# Reshaping a nanobody against a YlbF family regulator

The starting design was a 124-residue nanobody, modelled against a largely helical surface of a YlbF family regulator from Bacillota. The target sequence may represent a single domain of that protein.

Target: MNAYDKGTELARALKESDEFKALGKARRELDTDAGARDMVKDFLRKQMEMQIEVMSGKADVKAKQDSLQKLGELLSLNARARDYISAYFRFQQVMQDIYKMIGDAVGEGMDPFAEK

Starting nanobody: EVQLVESGGGLVQPGGSLRLSCAASGRTISNSVMGWYRQAPGKGRELVAGISKSSNDLGYADSVKGRFTISRDNAKNTLYLQMNSLRPEDTAVYYCAFVFLSPDYYDADIYDYWGQGTLVTVSS

A model of the two together, with the target as the first chain:
């Protein structure tokens, strides 16, 4: 069994998944609305930046969460932005699930401080 | 000091029209995503319409789509809400607000700012 061969098979399965196809379709629709696309891009970038700040323990995360909630509510009024954001997070959940499966399987070997 | 002052509300009969204004001071609105919100007596504040940094409308609540139009005049630093075919259920205090600032500037005081609003009453 070759891990690189299985990795290629996994990548193909992800590209063929309903979640990835939905994301691709939603991205093509969003691209027809440059104003909404730019706002979605800023929204998703700020979401990622906030997650990093939460993980680092930085203060004042609540104000940024409230600001992003307002922007997300506004973007939900635009069908293309709403559909893309929904598909984006659904596919991110698929990726997180796969990362967790891999991490659970090899976690002791990948963490030099693990005791089990 | 950033301020948003809403105006243009009043008493109007069903089917009538009003144009609300939101005069901003202390900050230009040209780099901001802005929104109109409303709050009926005894209810929560709800988002009605939003406008992009480039002054394209982003979207409308289903309850007002086709009847309300959001717009902006950057030279006057003023946001507008044109309300047509008004109904009794549109009765509320209307507020404008900053939703998102560009570039990556977060200022909770601006995003949490709410003016006094402007009362719209739709009644026979």
């Amino acid at each position: 069994m070759n891990a690189y061969d299985k990795g290629t098979e996994l990548a193909r399965a992800l590209k063929e998944s309903d979640e990835f196809k939905a994301l691709g379709k939603a991205r093509r629709e969003l691209d027809t609305d440059a104003g909404a696309r730019d706002m979605v891009k800023d929204f998703l970038r700020k979401q990622m930046e906030m997650q990093i700040e939460v993980m680092s323990g930085k203060a004042d995360v609540k104000a940024k969460q409230d600001s992003l909630q307002k922007l997300g509510e506004l973007l939900s009024l635009n069908a293309r932005a709403r559909d893309y954001i929904s598909a984006y997070f659904r596919f991110q959940q698929v990726m997180q699930d796969i990362y967790k499966m891999i991490g659970d399987a090899v976690g002791e070997g990948m963490d030099p401080f693990a005791e089990k | 000091e950033v301020q948003l002052v809403e105006s243009g509300g009043g008493l109007v009969q069903p089917g009538g029209s009003l144009r609300l204004s939101c005069a901003a001071s202390g900050r230009t609105i040209s780099n901001s995503v802005m929104g109109w919100y409303r709050q009926a007596p005894g209810k929560g504040r709800e988002l009605v319409a939003g406008i992009s940094k480039s002054s394209n409308d982003l979207g409308y609540a289903d309850s007002v789509k086709g009847r309300f139009t959001i717009s902006r005049d950057n030279a006057k630093n003023t946001l507008y809400l044109q309300m047509n075919s008004l109904r009794p259920e549109d009765t509320a205090v209307y507020y404008c607000a900053f939703v998102f600032l560009s570039p990556d500037y977060y200022d909770a005081d601006i995003y949490d700012y709410w003016g006094q609003g402007t009362l719209v009453t739709v009644s026979s």

Residues are numbered sequentially along each chain, without an antibody numbering scheme. All structures and binding effects here were computed, and none should be taken as an experimental result.

The binder's Val33 (CDR1), Leu47 (framework), Leu58 (CDR2) and Val99 (CDR3) gathered around target Leu74, part of a hydrophobic patch that included Met39, Leu71 and Leu77. Charged pairs lay alongside: binder Lys53 with target Asp42, and binder Asp104 with target Arg45 and Lys46. Further along CDR3, Tyr106 and Tyr111 rested against target Ser67. Each round was compared with the baseline, meaning the best design up to that point.

## Round 1: L58V

Binder Leu58 lay against target Ala36 and Leu74 and made a backbone hydrogen bond to Asn78. The predicted outcome of replacing it with valine was a large loss of affinity.

The variant could not be placed reliably on the target. Valine is shorter and branches next to the backbone, so it may have failed to reach the hydrophobic patch. Leucine stayed.

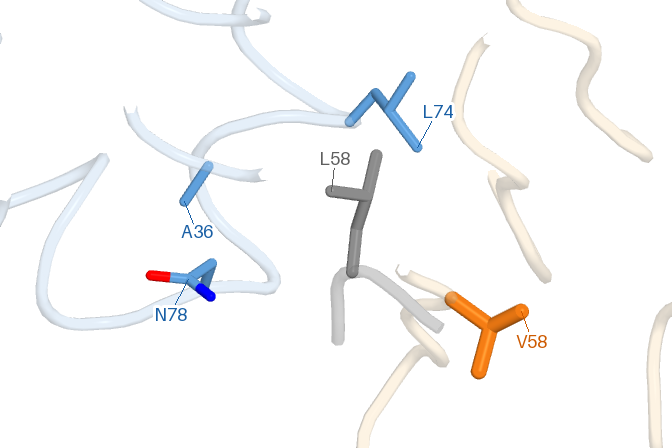
L58V beside target Ala36, Leu74 and Asn78, with the old side chain in gray, the new one in orange and target residues in blue. Throughout, dashed lines are the polar contacts of just the one model drawn; the description keeps to bonds found in a majority of the models.

## Round 2: N56S

Binder Asn56, in CDR2, had no consistent partner on the target. What serine did to predicted binding, relative to the baseline, was reduce it.

No dependable binding arrangement emerged, and the contacts did not explain the loss. An effect on the loop's shape was one possibility. The replacement was dropped.

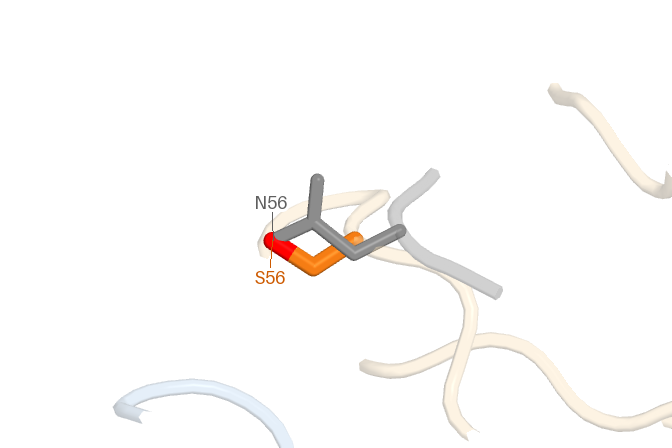
N56S, with no target residue near enough to be drawn.

## Round 3: Y111F

Binder Tyr111 leaned on target Ser67 and formed a backbone hydrogen bond to Lys70. Checked in silico, phenylalanine here looked like a downgrade.

The modelled complex became uncertain, and tyrosine was retained. Phenylalanine lacks only the hydroxyl, so that group may have helped to organize CDR3 or suited a partly exposed position.

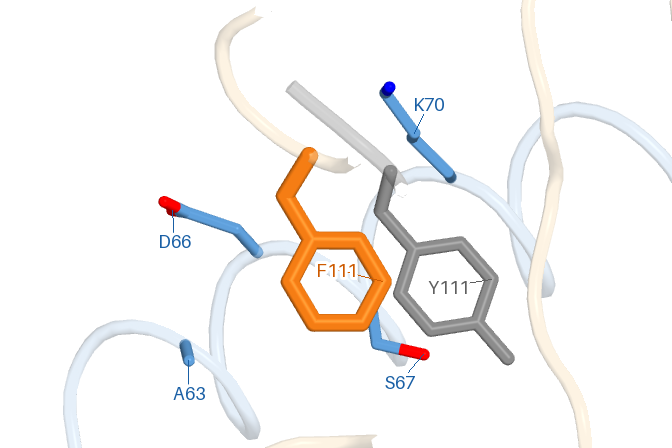
Y111F with target Ala63, Asp66, Ser67 and Lys70.

## Round 4: A97Q

Binder Ala97, at the base of CDR3, only grazed target Lys70. The glutamine variant underperformed the baseline by a wide margin in predicted binding.

It had no trustworthy placement and was set aside. A long polar side chain probably fitted poorly where a methyl group had sat, perhaps disturbing the loop above it.

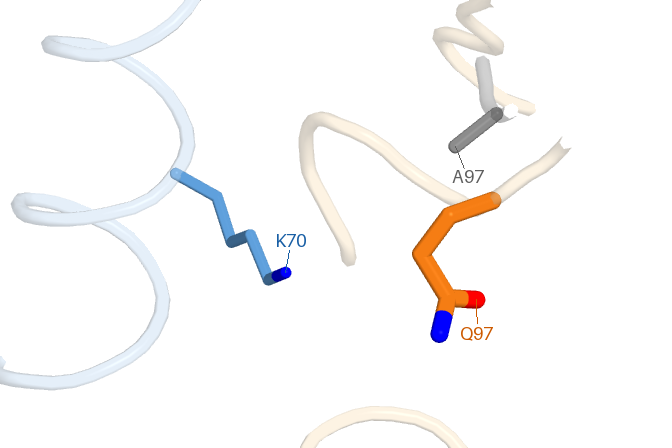
A97Q near target Lys70.

## Round 5: G50T

Binder Gly50, in CDR2, made glancing contact with target Leu74. As I read the prediction, threonine here was a heavy loss for binding.

The variant's position on the target was unresolved, and glycine stayed. Having no side chain, glycine may have left room for the target helix that a branched threonine would occupy.

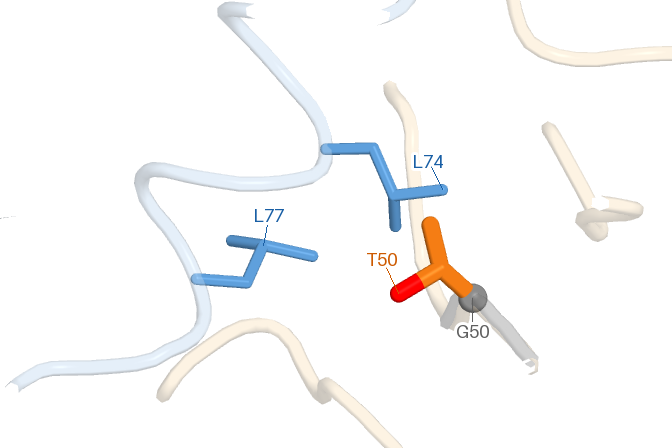
G50T laid onto the earlier design's pose, with target Leu74 and Leu77.

## Round 6: D104Y

Binder Asp104, in CDR3, formed salt bridges with target Arg45 and Lys46 and pressed against the latter, while lying near the like charge of Glu49. For tyrosine, the predicted outcome was a steep fall in affinity.

No convincing complex was obtained. Giving up the salt bridges and adding a bulky ring probably cost more than any relief from repulsion, and aspartate was kept.

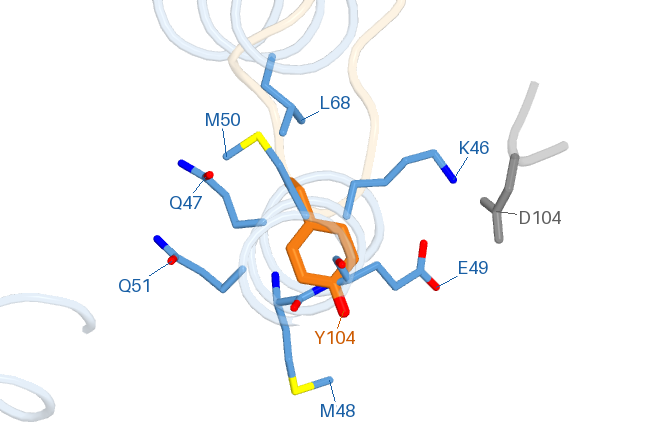
D104Y laid onto the earlier design's pose, with target residues including Lys46, Glu49, Met50 and Leu68.

## Round 7: V33L

Binder Val33 sat against target Met39 and Leu74. The effect of leucine on modelled binding was to reduce it sharply.

The new contacts could not be read with confidence. Since both residues are hydrophobic, size or shape was the likely problem, with leucine reaching too far into a close-fitting site. The starting design remained the baseline.

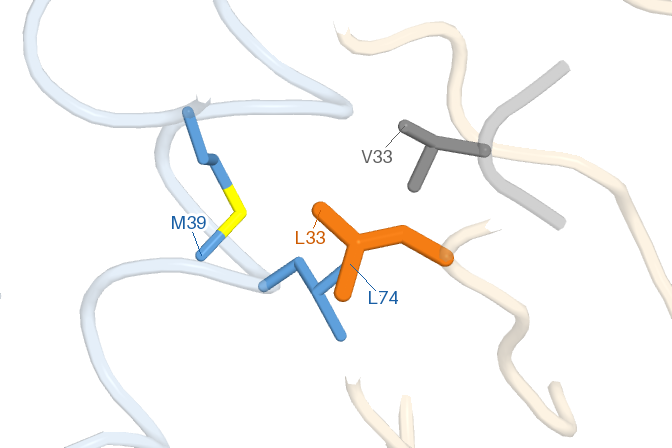
V33L with target Met39 and Leu74.

## Round 8: D57P

Binder Asp57, in CDR2, made no lasting contact with the target. Tested computationally, proline looked like an upgrade, and D57P entered the baseline.

Proline had no regular target partner either, so direct contacts did not explain the gain. Its ring restricts the backbone and may have steadied the neighboring Leu58, although removal of the negative charge could also have mattered.

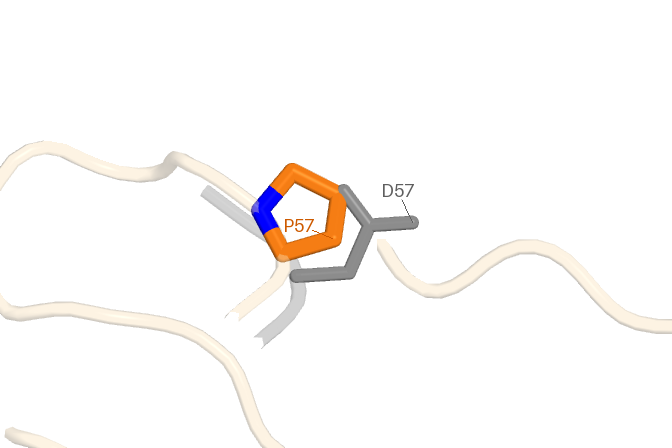
D57P, with no target residue close enough to appear.

## Round 9: M34S

Binder Met34, in CDR1, only brushed target Leu74. With serine there, the design outperformed the baseline in predicted binding, and M34S was carried forward alongside D57P.

Ser34 touched Leu74 just as lightly, but the nanobody shifted on the target. Binder Val33 gained packing against target Leu71, binder Ser52 against Met39, and binder Leu101 against Lys46. In exchange, binder Phe98 lost its backbone hydrogen bond to target Lys70, and binder Val99 lost its packing with Lys70 and Leu74. This position usually points into a nanobody's core, so the smaller residue probably acted indirectly, by letting the loops resettle.

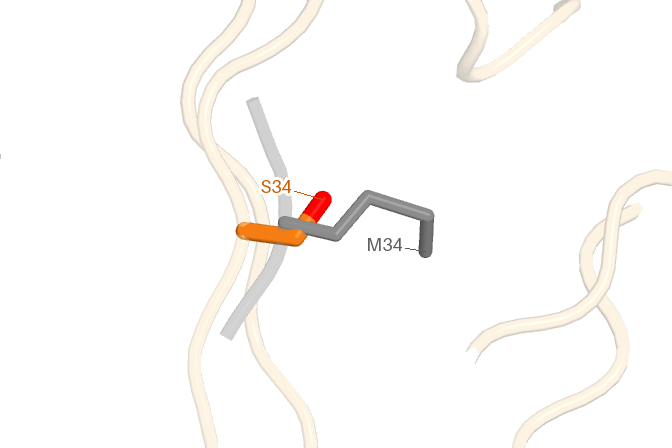
M34S, with no target residue within drawing range.

## Round 10: Y111R

In the new baseline, binder Tyr111 only skimmed target Ser67. To my eye, the prediction for arginine was a loss for binding.

Arg111 found no stable target contact, and the nanobody took a different pose. Since phenylalanine had also fared worse, tyrosine may have supported the loop in a way that neither replacement reproduced. It was kept again.

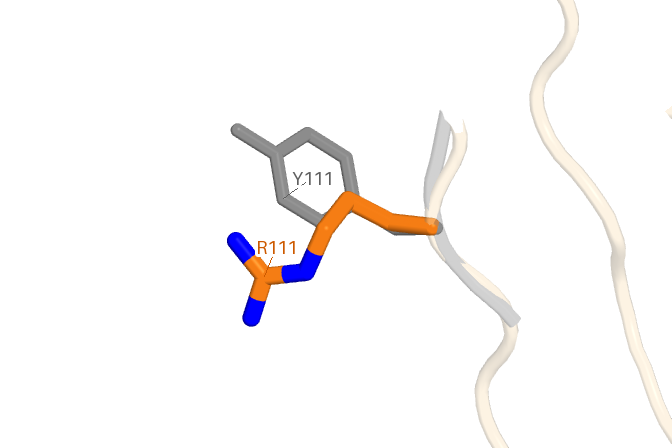
Y111R, with the old binder laid onto the new pose and no target residue near enough to show.

## Round 11: Y105W

Binder Tyr105, in CDR3, rested on target Arg45. With tryptophan, the predicted outcome was essentially no change in affinity.

The larger ring made no persistent target contact, which suggested that packing against Arg45 from this position contributed little. The baseline was unchanged.

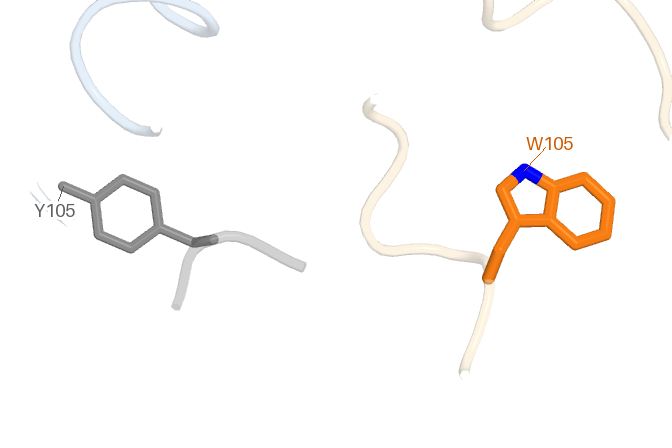
Y105W, with the old binder laid onto the new pose and no target residue close enough to draw.

## Round 12: I110Y

Binder Ile110, in CDR3, nestled among target Lys64, Ser67, Leu68 and Leu71. What tyrosine did to computed binding was weaken it.

Tyr110 retained only Ser67 from that set. Binder Val99 regained packing with target Lys70, but binder Leu101 lost its packing with Lys46, binder Asp109 its salt bridge to Lys64, and binder Asp112 its hydrogen bond to Ser67. The long, flat side chain apparently could not use the site that isoleucine filled, and unsettled the surrounding loop. Isoleucine stayed.

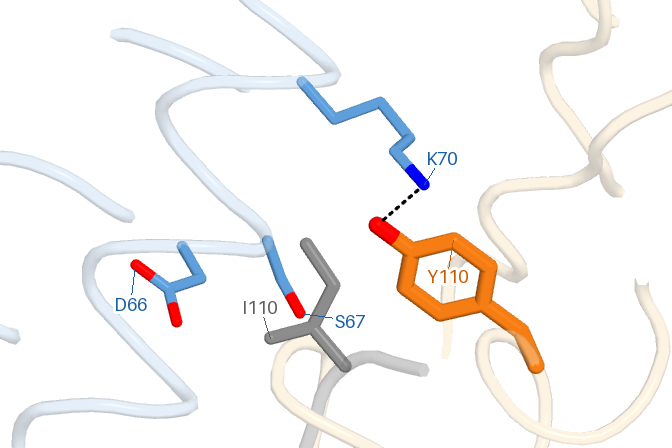
I110Y, with the old binder laid onto the new pose, beside target Asp66, Ser67 and Lys70.

## Round 13: V33A

Binder Val33 now packed against target Met39, Leu71 and Leu74. Checked in silico, alanine looked like an improvement, and V33A joined D57P and M34S.

Ala33 made only faint contact with those same residues. However, binder Lys53 gained packing with target Met39, binder Val99 gained it with Lys70, and binder Leu58 exchanged Met39 for Ala36. Together with the large predicted loss for leucine, this suggested that less bulk at position 33 let the surrounding residues seat better.

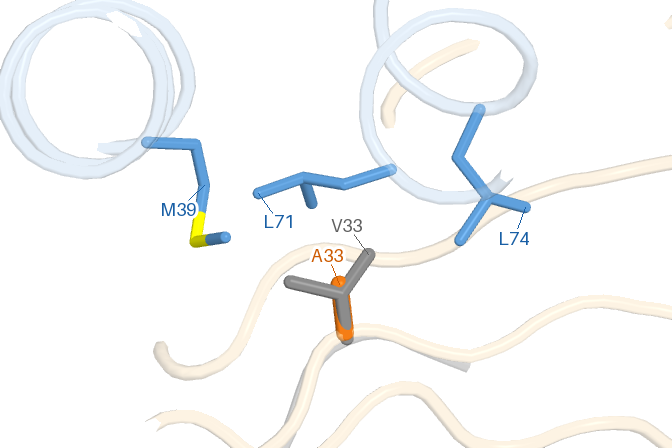
V33A with target Met39, Leu71 and Leu74.

## Round 14: V99I

Binder Val99 lay against target Lys70 and Leu71. The isoleucine variant roughly matched the baseline in predicted binding.

Ile99 kept those partners and also reached target Leu74, while binder Asp112 gained packing and a salt bridge with target Lys70. The added contacts brought no clear benefit, perhaps because crowding or the cost of shedding water offset them. The replacement was not adopted.

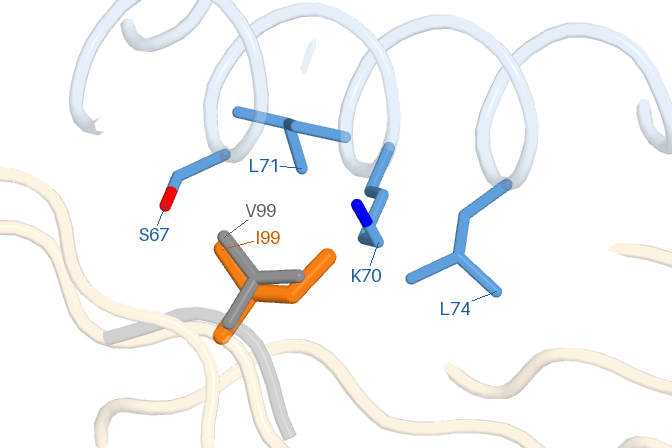
V99I with target Ser67, Lys70, Leu71 and Leu74.

## Round 15: Y106R

Binder Tyr106, in CDR3, had only marginal contact with target Glu49. The way I saw it, arginine was a non-event for predicted binding.

Arg106 formed no steady pair with that glutamate or any other target residue. Binder Tyr105 lost its packing with target Arg45, and binder Ala108 its backbone hydrogen bond to Glu53, while binder Asp107 escaped the like charge of Glu53. These effects may have cancelled, and Tyr106 stayed.

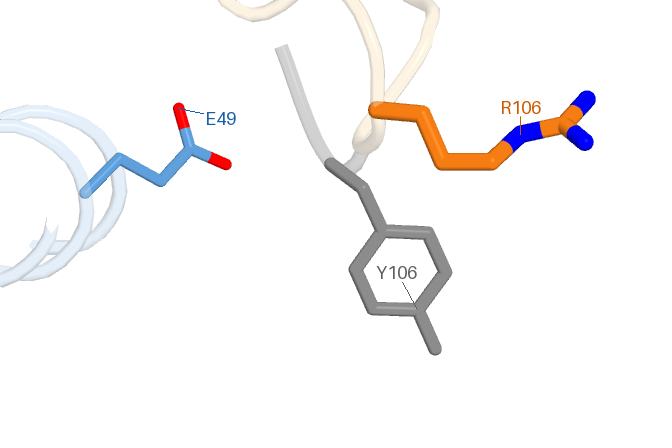
Y106R near target Glu49.

## Round 16: N56S

N56S was tried again, now on a baseline in which binder Asn56 lightly touched target Gly35. The predicted outcome was no appreciable change in affinity.

Ser56 grazed target Asp33 and Gly35. Binder Tyr105 lost its packing with target Arg45, and binder Asp107 no longer lay close to target Glu53. Asparagine was retained. The contrast with round 2 suggested that this replacement's effect depended on its surroundings, possibly including the adjacent Pro57.

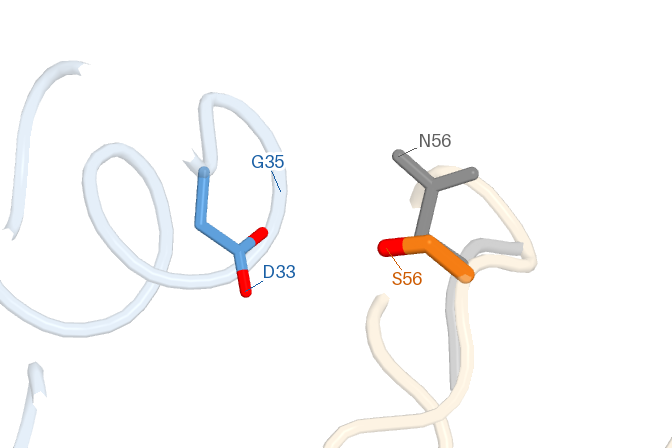
N56S with target Asp33 and Gly35.

## The final design: V33A+M34S+D57P

The best design overall carried V33A+M34S+D57P. It was predicted to bind far better than the start, with moderate confidence in the modelled interface.

Final nanobody: EVQLVESGGGLVQPGGSLRLSCAASGRTISNSASGWYRQAPGKGRELVAGISKSSNPLGYADSVKGRFTISRDNAKNTLYLQMNSLRPEDTAVYYCAFVFLSPDYYDADIYDYWGQGTLVTVSS

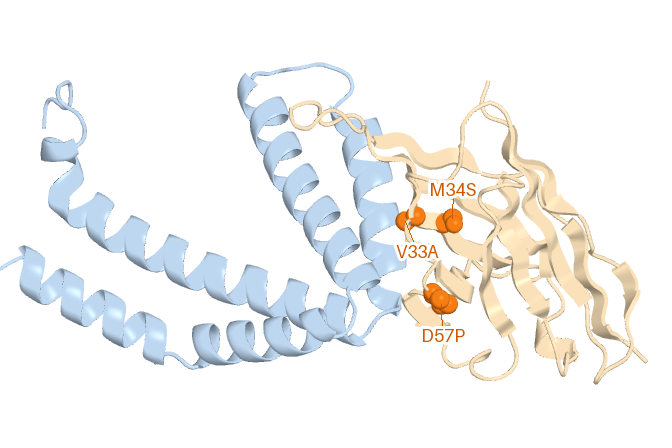
The whole final complex, with the target in pale blue, the binder in pale orange and the side chains of V33A+M34S+D57P as orange spheres.

## What this target wanted from a binder

The predictions favored aliphatic side chains on the target's hydrophobic surface. Binder Leu47 and Leu58 covered target Leu74, binder Val99 and Leu101 met Leu71, and binder Ile110 lay against Lys64, Ser67 and Leu68. Complementary charges flanked this packing, with binder Lys53 paired to target Asp42 and binder Asp109 to target Lys64. CDR3 added backbone hydrogen bonds to target Lys46, Glu53 and Ser67.

The predicted gains came from binder residues that ended up with little direct contact: a small alanine at 33, serine at 34 and proline at 57. The models also favored keeping Gly50 and Ala97 small, and retaining Tyr111 and Asp104, although the latter was tested only in the starting pose.

They disfavored extra bulk at binder positions 33, 50 and 97, shortening Leu58 to valine, and tyrosine at 104 or 110. Larger or differently charged side chains at 99, 105 and 106 brought no predicted advantage, even when they added contacts. Against this target, the predictions appeared to reward changes that helped the existing interface settle into place.